Researcher: The target is quinol monooxygenase YgiN from Actinomycetes.

Target sequence: MYSLYGFVTPAPGMRSELREVLLSLVAPSRAEPGNVEYHLHEEDDGRFFLYEVWRGDADFAAHMETPHMTGFARRAGDLIAGAPEAYHGRMISPPVSVRAPV

Starting nanobody, numbered sequentially along the chain: QVQLVESGGGLVQPGGSLRLSCAASGSTSGFYRMGWYRQAPGKQRELVAHIYLLGPPIYADSVKGRFTISRDNAKNTVYLQMNSLKPEDTAVYYCNERPPEYDSSSGSTVLGDDSWGQGTQVTVSS

The predicted pose of the binder on its target:
């Protein structure tokens, strides 16, 4: 599995609009066949980050070419200050076993 | 206007290493997908590696384990670290960028047309 944390800082005055745009990515991204996890976070100072898990690198590459991601990218220059950061890696801990229903 | 400036090519012996750089400017999209292609004499231009704004890298099979693509988003610069070079890696290496564009006929955003640098020669010869 391929995992990443992606961080973006809103441009001045753009925190609410960036939040709405990032939220709009959640459902379409989770609907992609390669997506395992997709979780948006807002930090207290207004920076956002996504925690994502994909089946593999090719599945994340396909994600980056979807209309919802390329649509976001077209707006990113107006919404985001500075350069986005990402940290990514291969999941080396075993996945959580399927739990019995409670 | 997007501008892509490659550097770091040269002559190197088999088994040697080179690091290519591509500095990009002039895009409002933050250079969503950047990459390296190469063209040997008499051959078609072929993908070497590409990387999205937030990774991951994708490599051609012929370079996996030997080449590493990386990017510095603060500098809008992409790098290609080439290790264990072979004579068959001899080519002109081109930096490439594809911006997202709205396609009104489909009503969707797609990756647009490629932008290319001028290329940098890599020669692997004893």
């Amino acid at each position: 599995m391929y995992s990443l944390y992606g961080f973006v800082t809103p441009a001045p005055g753009m925190r609410s609009e960036l939040r709405e745009v990032l939220l709009s990515l959640v459902a379409p991204s989770r609907a992609e066949p390669g997506n395992v996890e997709y979780h948006l976070h807002e930090e207290d100072d207004g920076r956002f980050f996504l925690y994502e898990v994909w089946r593999g690198d090719a599945d994340f590459a396909a994600h980056m070419e979807t209309p919802h991601m390329t649509g976001f990218a077209r707006r990113a220059g107006d919404l985001i200050a500075g350069a986005p950061e990402a940290y990514h890696g291969r999941m080396i801990s075993p996945p959580v076993s399927v739990r019995a229903p409670v | 206007q997007v501008q892509l400036v490659e550097s770091g090519g040269g002559l190197v012996q088999p088994g040697g290493s080179l690091r290519l750089s591509c500095a990009a400017s002039g895009s409002t999209s933050g250079f969503y997908r950047m990459g390296w292609y190469r063209q040997a004499p008499g051959k078609q231009r072929e993908l070497v590696a590409h990387i999205y704004l937030l990774g991951p890298p994708i490599y051609a099979d012929s370079v996996k384990g030997r080449f590493t693509i990386s990017r510095d988003n603060a500098k809008n610069t992409v790098y290609l670290q080439m290790n264990s070079l072979k004579p068959e890696d001899t080519a002109v290496y081109y930096c490439n960028e594809r911006p997202p564009e709205y396609d009104s006929s489909s009503g969707s955003t797609v990756l647009g047309d490629d932008s290319w640098g001028q290329g940098t020669q890599v020669t692997v010869s004893s």

Modeller: All structures and binding outcomes here are computed predictions, not measurements.

Researcher: The first trial is S29L+T109W in the binder. What happens?

Modeller: The pair is disfavored by the calculation. Originally, S29 in CDR1 grazes target A73, while T109 in CDR3 rests on target T70 and G71, hydrogen-bonding to T70 through its backbone. The variant has no reliable placement, so neither replacement can be singled out.

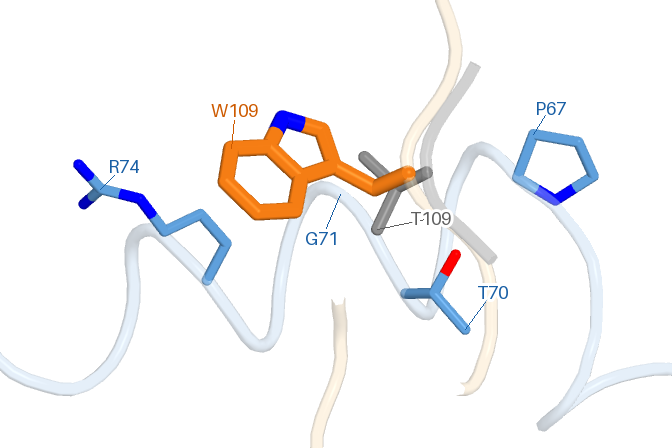
T109W near target P67, T70, G71 and R74, with old side chains gray, new ones orange and target residues blue. Only one of the repeated predictions is pictured each time, with dashes for its possible hydrogen bonds; the text counts only contacts that most of the models share.

Researcher: What about P100D+L111T in CDR3?

Modeller: It is predicted to destabilize the complex greatly, leaving the binding position uncertain. P100 lies against target T70, A73 and R74, and L111 against E65 and T70. Making both polar may sacrifice useful hydrophobic packing.

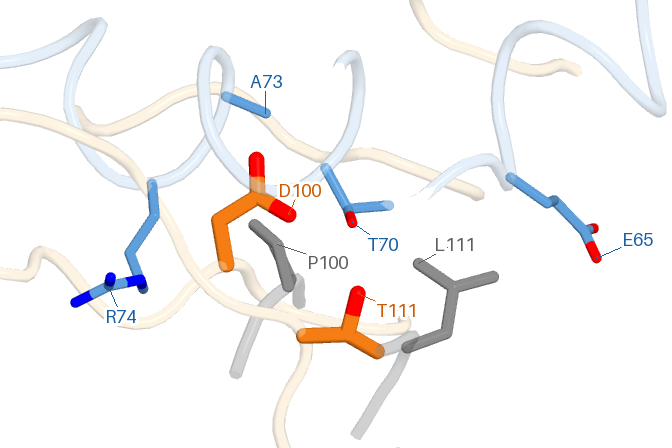
P100D+L111T overlaid on the earlier pose, near target E65, T70, A73 and R74.

Researcher: And Y32F+Y52G?

Modeller: This is expected to be a much weaker binder, with no dependable pose. Y32 in CDR1 touches target M64 and A73 and hydrogen-bonds to M64's backbone. Y52 in CDR2 covers target A61, M64 and E65, hydrogen-bonding to E65. The replacements remove both hydroxyls and a ring.

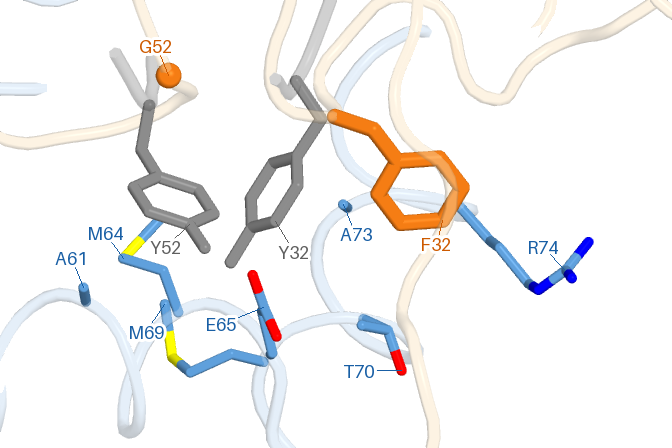
Y32F+Y52G near target A61, M64, E65 and A73.

Researcher: How does Y32H+Y52V fare?

Modeller: It is predicted to diminish binding sharply, again without a clear placement. Histidine is shorter and valine's side chain cannot hydrogen-bond, so they probably cannot reproduce the tyrosines' hold on target M64 and E65.

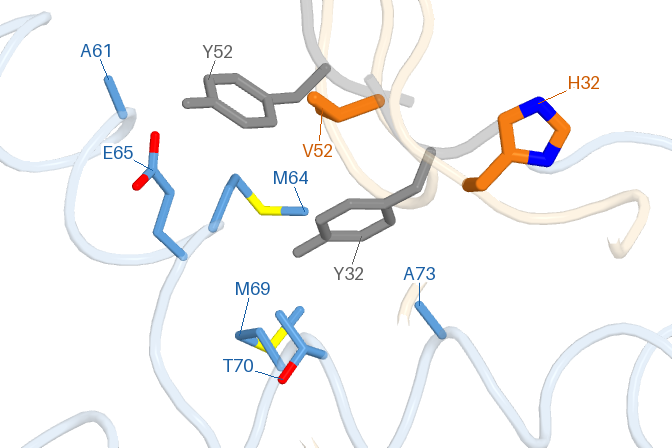
Y32H+Y52V near target A61, M64, E65 and A73.

Researcher: What does E101L+T109V do in CDR3?

Modeller: Predicted binding is essentially unchanged, so the starting design remains the running best. Binder position 101 only brushes target R74 either way. V109 keeps threonine's contacts and adds R74. The hydrogen bond to target T70 uses the binder's backbone and needs no hydroxyl.

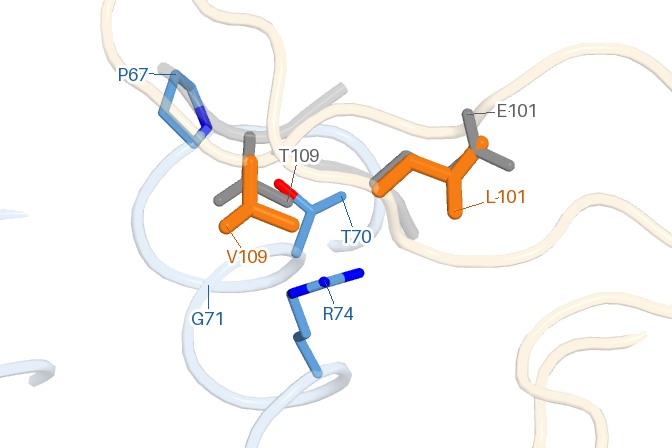
E101L+T109V near target T70, G71 and R74.

Researcher: Next is L54F+P100L+T109W.

Modeller: This is predicted to stabilize the complex and becomes the running best. The pose shifts. In CDR2, L54 touches target P84 and A86, whereas F54 reaches M64, F72, A73, A76 and P84, a hydrophobic patch that should suit a ring. L100 retains only target A73. W109 trades target T70 and G71 for R74, G77 and a hydrogen bond to D78. Binder P56 also gains target L4 and Y87. The credit cannot be divided among the replacements.

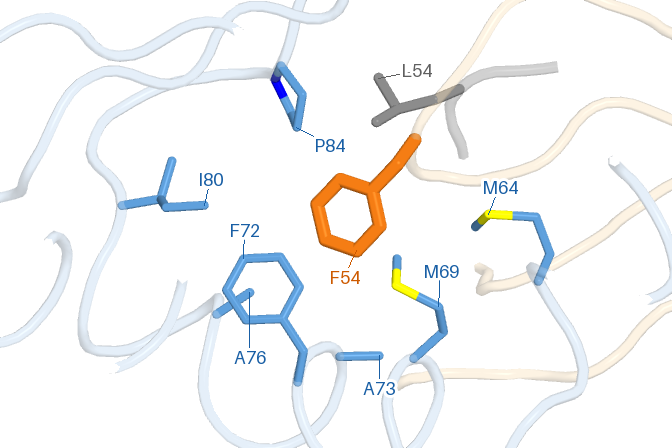
L54F near target M64, F72, A73, A76 and P84.

Researcher: On that design, what about L53V+G55L in CDR2?

Modeller: The calculation strongly disfavors it and yields no trustworthy pose. L53 rests on target P84, and G55 skims L4, F60 and A86. Valine may shorten the first contact, while leucine may crowd the glycine's site.

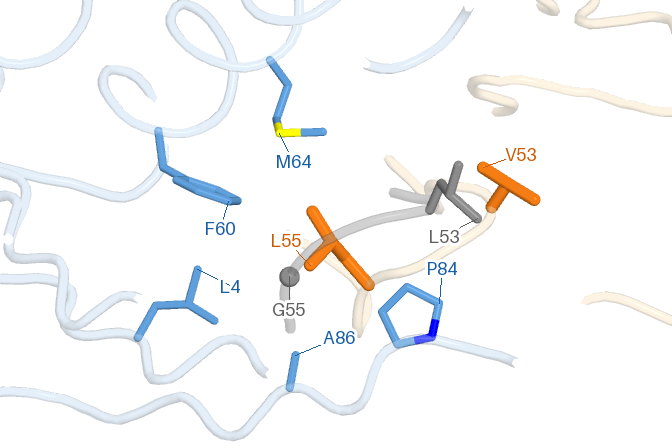
L53V+G55L near target L4, F60, P84 and A86.

Researcher: And G55Q alone?

Modeller: A much weaker binder is expected. Glutamine makes contact with target F60 and M64, but binder F54 loses M64 and F72, and Y52 loses its hydrogen bond to E65. Binder D61 also approaches the like-charged target D57. A side chain here seems to displace better interactions.

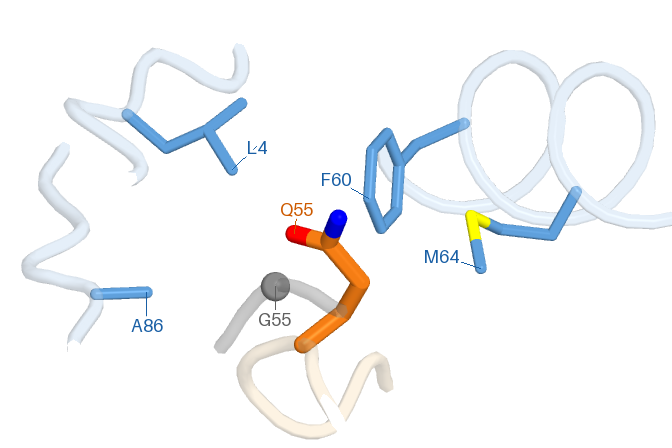
G55Q near target L4, F60, M64 and A86.

Researcher: What comes of Y32F+G55N?

Modeller: It is predicted to destabilize the complex severely, and the placement becomes unclear. F32 lacks the hydroxyl for bonding to target M64, and N55 adds bulk beside target F60. Either could be responsible.

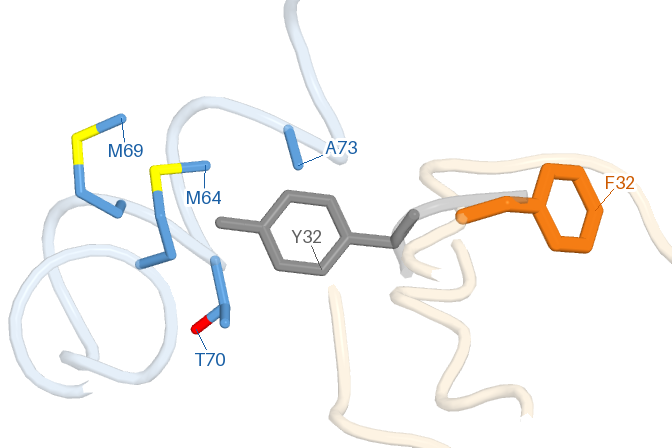
Y32F overlaid on the earlier pose, near target M64, T70 and A73.

Researcher: How about L100F?

Modeller: Predicted binding diminishes steeply. Leucine touches target A73, while the phenylalanine variant cannot be placed reliably. The rigid ring may fit poorly against this helix, but the contacts do not establish why.

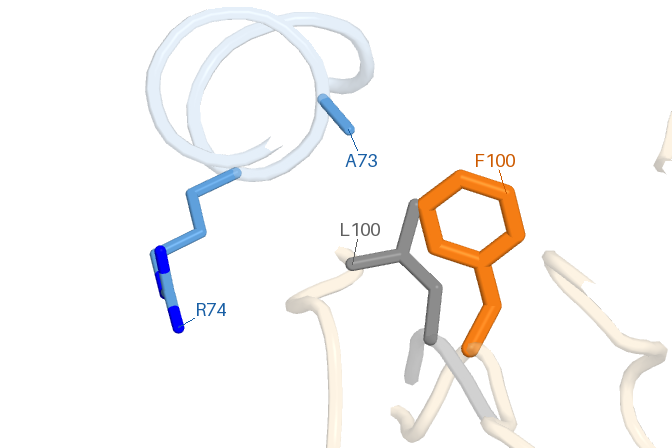
L100F near target A73 and R74.

Researcher: And S108D in CDR3?

Modeller: It is favored by the calculation and joins the running best. Serine has no lasting target contact at this stage, whereas aspartate rests on target P67. Binder L100 moves from A73 to T70 and R74, and W109 gains a backbone hydrogen bond to T70, although binder R98 loses a salt bridge with E65. The benefit may come from reseating the loop, since D108 shows no charge pairing with the target.

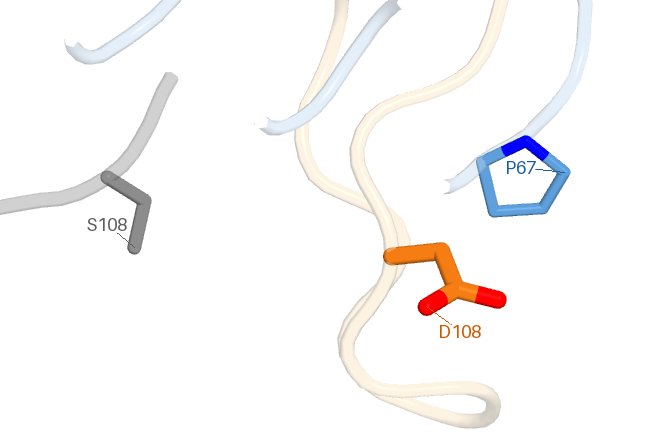
S108D near target P67, with the old binder overlaid on the new pose.

Researcher: What does I58F+Y59F do in CDR2?

Modeller: It is predicted to diminish binding greatly. I58 fits against target D57, F60 and A61, but F58 keeps only D57. Position 59 just grazes target D57 either way. Binder P56 loses A86 and D108 loses P67, suggesting a poorer fit across the interface.

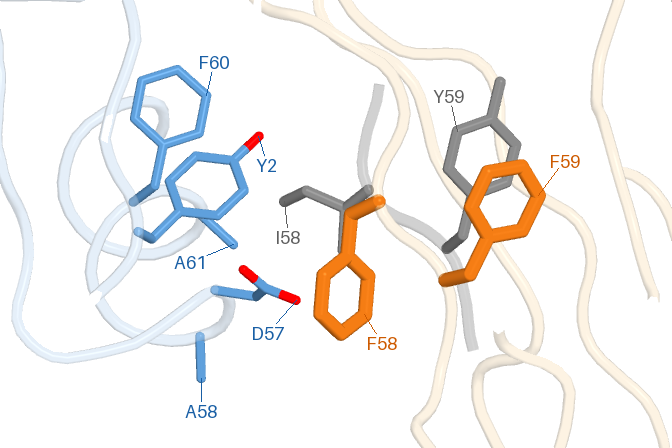
I58F+Y59F near target D57, F60 and A61.

Researcher: Next is P56L+L100W+W109T.

Modeller: This is expected to be a weaker binder. P56 in CDR2 nestles among target Y2, L4, F60, A86 and H88, and leucine loses Y2 and L4. W100 exchanges target T70 for A73, while T109 loses the T70 bond and only skims R74. Binder F54 also leaves M64 and F72. New contacts at binder positions 57 to 59 apparently fail to compensate.

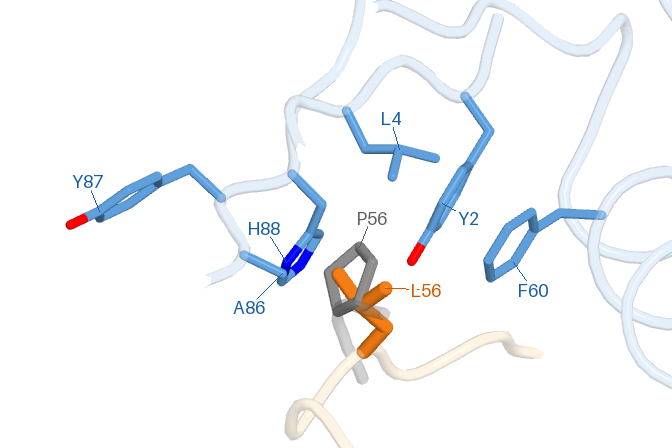
P56L near target Y2, L4, F60, A86 and H88.

Researcher: And Y32R by itself?

Modeller: The calculation heavily disfavors it, with no convincing pose. Tyrosine lies against target M64, T70 and A73 while bonding to M64's backbone. Flexible, charged arginine probably cannot supply that combination of flat packing and a well-placed hydrogen bond.

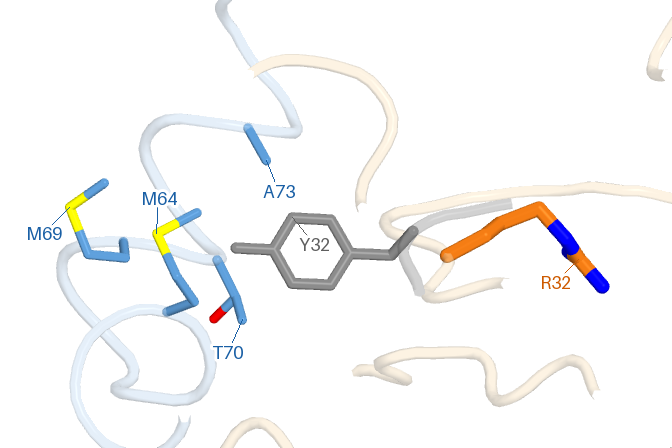
Y32R overlaid on the earlier pose, near target M64, T70 and A73.

Researcher: What about G30N+D114G?

Modeller: The pair is predicted to boost binding, and both replacements enter the running best. In CDR1, G30 has no persistent target contact, and N30 merely brushes target R74. Position 114 in CDR3 has none before or after. The contacts do not explain the gain.

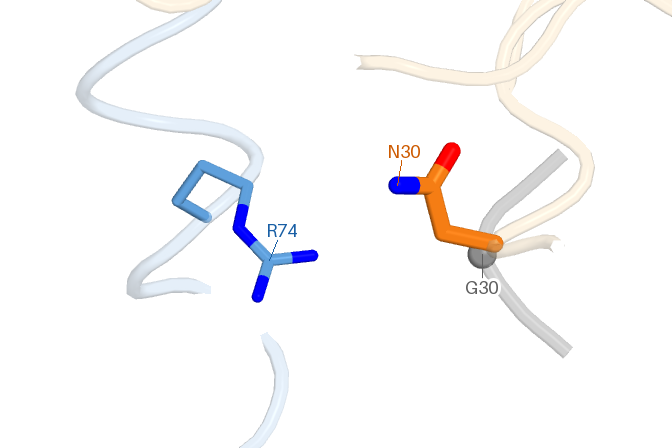
G30N near target R74.

Researcher: How does P57L+I58V+L111N fare?

Modeller: A large destabilization of the complex is predicted, with the pose left unresolved. In CDR2, P57's backbone hydrogen-bonds to target Y2, and I58 sits against D57, F60 and A61. L111 touches target E65. Losing proline's rigidity or either aliphatic side chain's packing could matter.

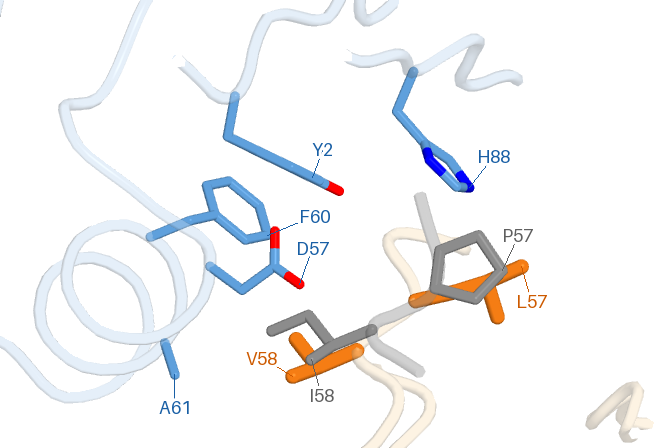
P57L+I58V near target Y2, D57, F60 and A61.

Researcher: And N30D+I58L+W109N?

Modeller: The calculation finds little difference, so the running best stays. D30 grazes target R74 as asparagine does. L58 keeps isoleucine's contacts and adds target Y2. N109 preserves the backbone bond to target T70 and the R74 contact, and also rests on T70, suggesting that tryptophan's ring is dispensable in this combination.

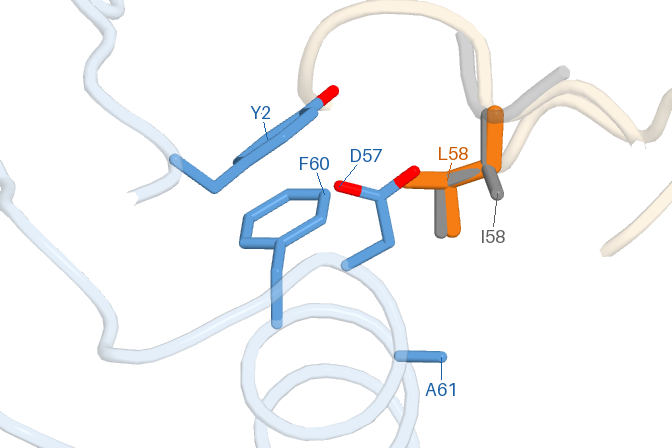
I58L near target Y2, D57, F60 and A61.

Researcher: Which design is best overall?

Modeller: The one carrying G30N+L54F+P100L+S108D+T109W+D114G. It is expected to be a much stronger binder than the start, with a confidently modelled interface.

Final sequence: QVQLVESGGGLVQPGGSLRLSCAASGSTSNFYRMGWYRQAPGKQRELVAHIYLFGPPIYADSVKGRFTISRDNAKNTVYLQMNSLKPEDTAVYYCNERPLEYDSSSGDWVLGDGSWGQGTQVTVSS

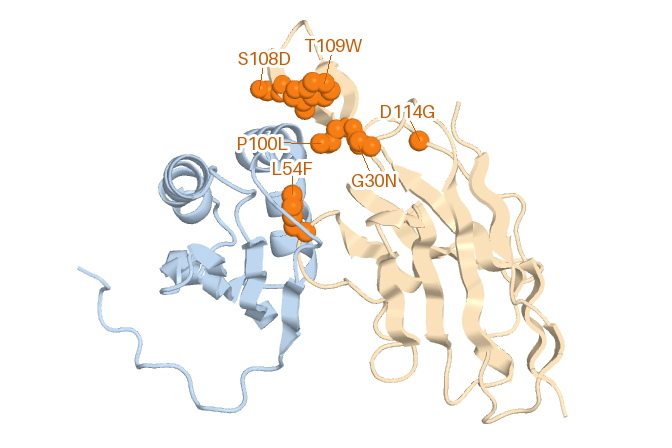
The whole final complex, with the target pale blue, the binder pale orange and changed side chains as orange spheres.

Researcher: What does this target want from a binder?

Modeller: The predictions favor tyrosines at binder positions 32 and 52, combining ring packing with hydrogen bonds to target M64 and E65. Binder R33 and framework K64 form salt bridges with target E65 and D57, though neither is varied.

In CDR2, the favored design has an aromatic F54 against target M64, F72, A73 and P84, followed by G55 and the prolines P56 and P57, which meet the target's strands around Y2. Position 58 appears to suit isoleucine or leucine against target F60 and A61.

In CDR3, the predictions favor D108 by target P67 and leucine at 100 against T70 and R74. Position 109 seems tolerant when its backbone bond to T70 survives.

They argue against any side chain at binder position 55, arginine at 32, phenylalanine at 100 and giving up both tyrosines. Phenylalanine at 58 and polar residues at 111 are also suspect, though they appear only alongside other replacements.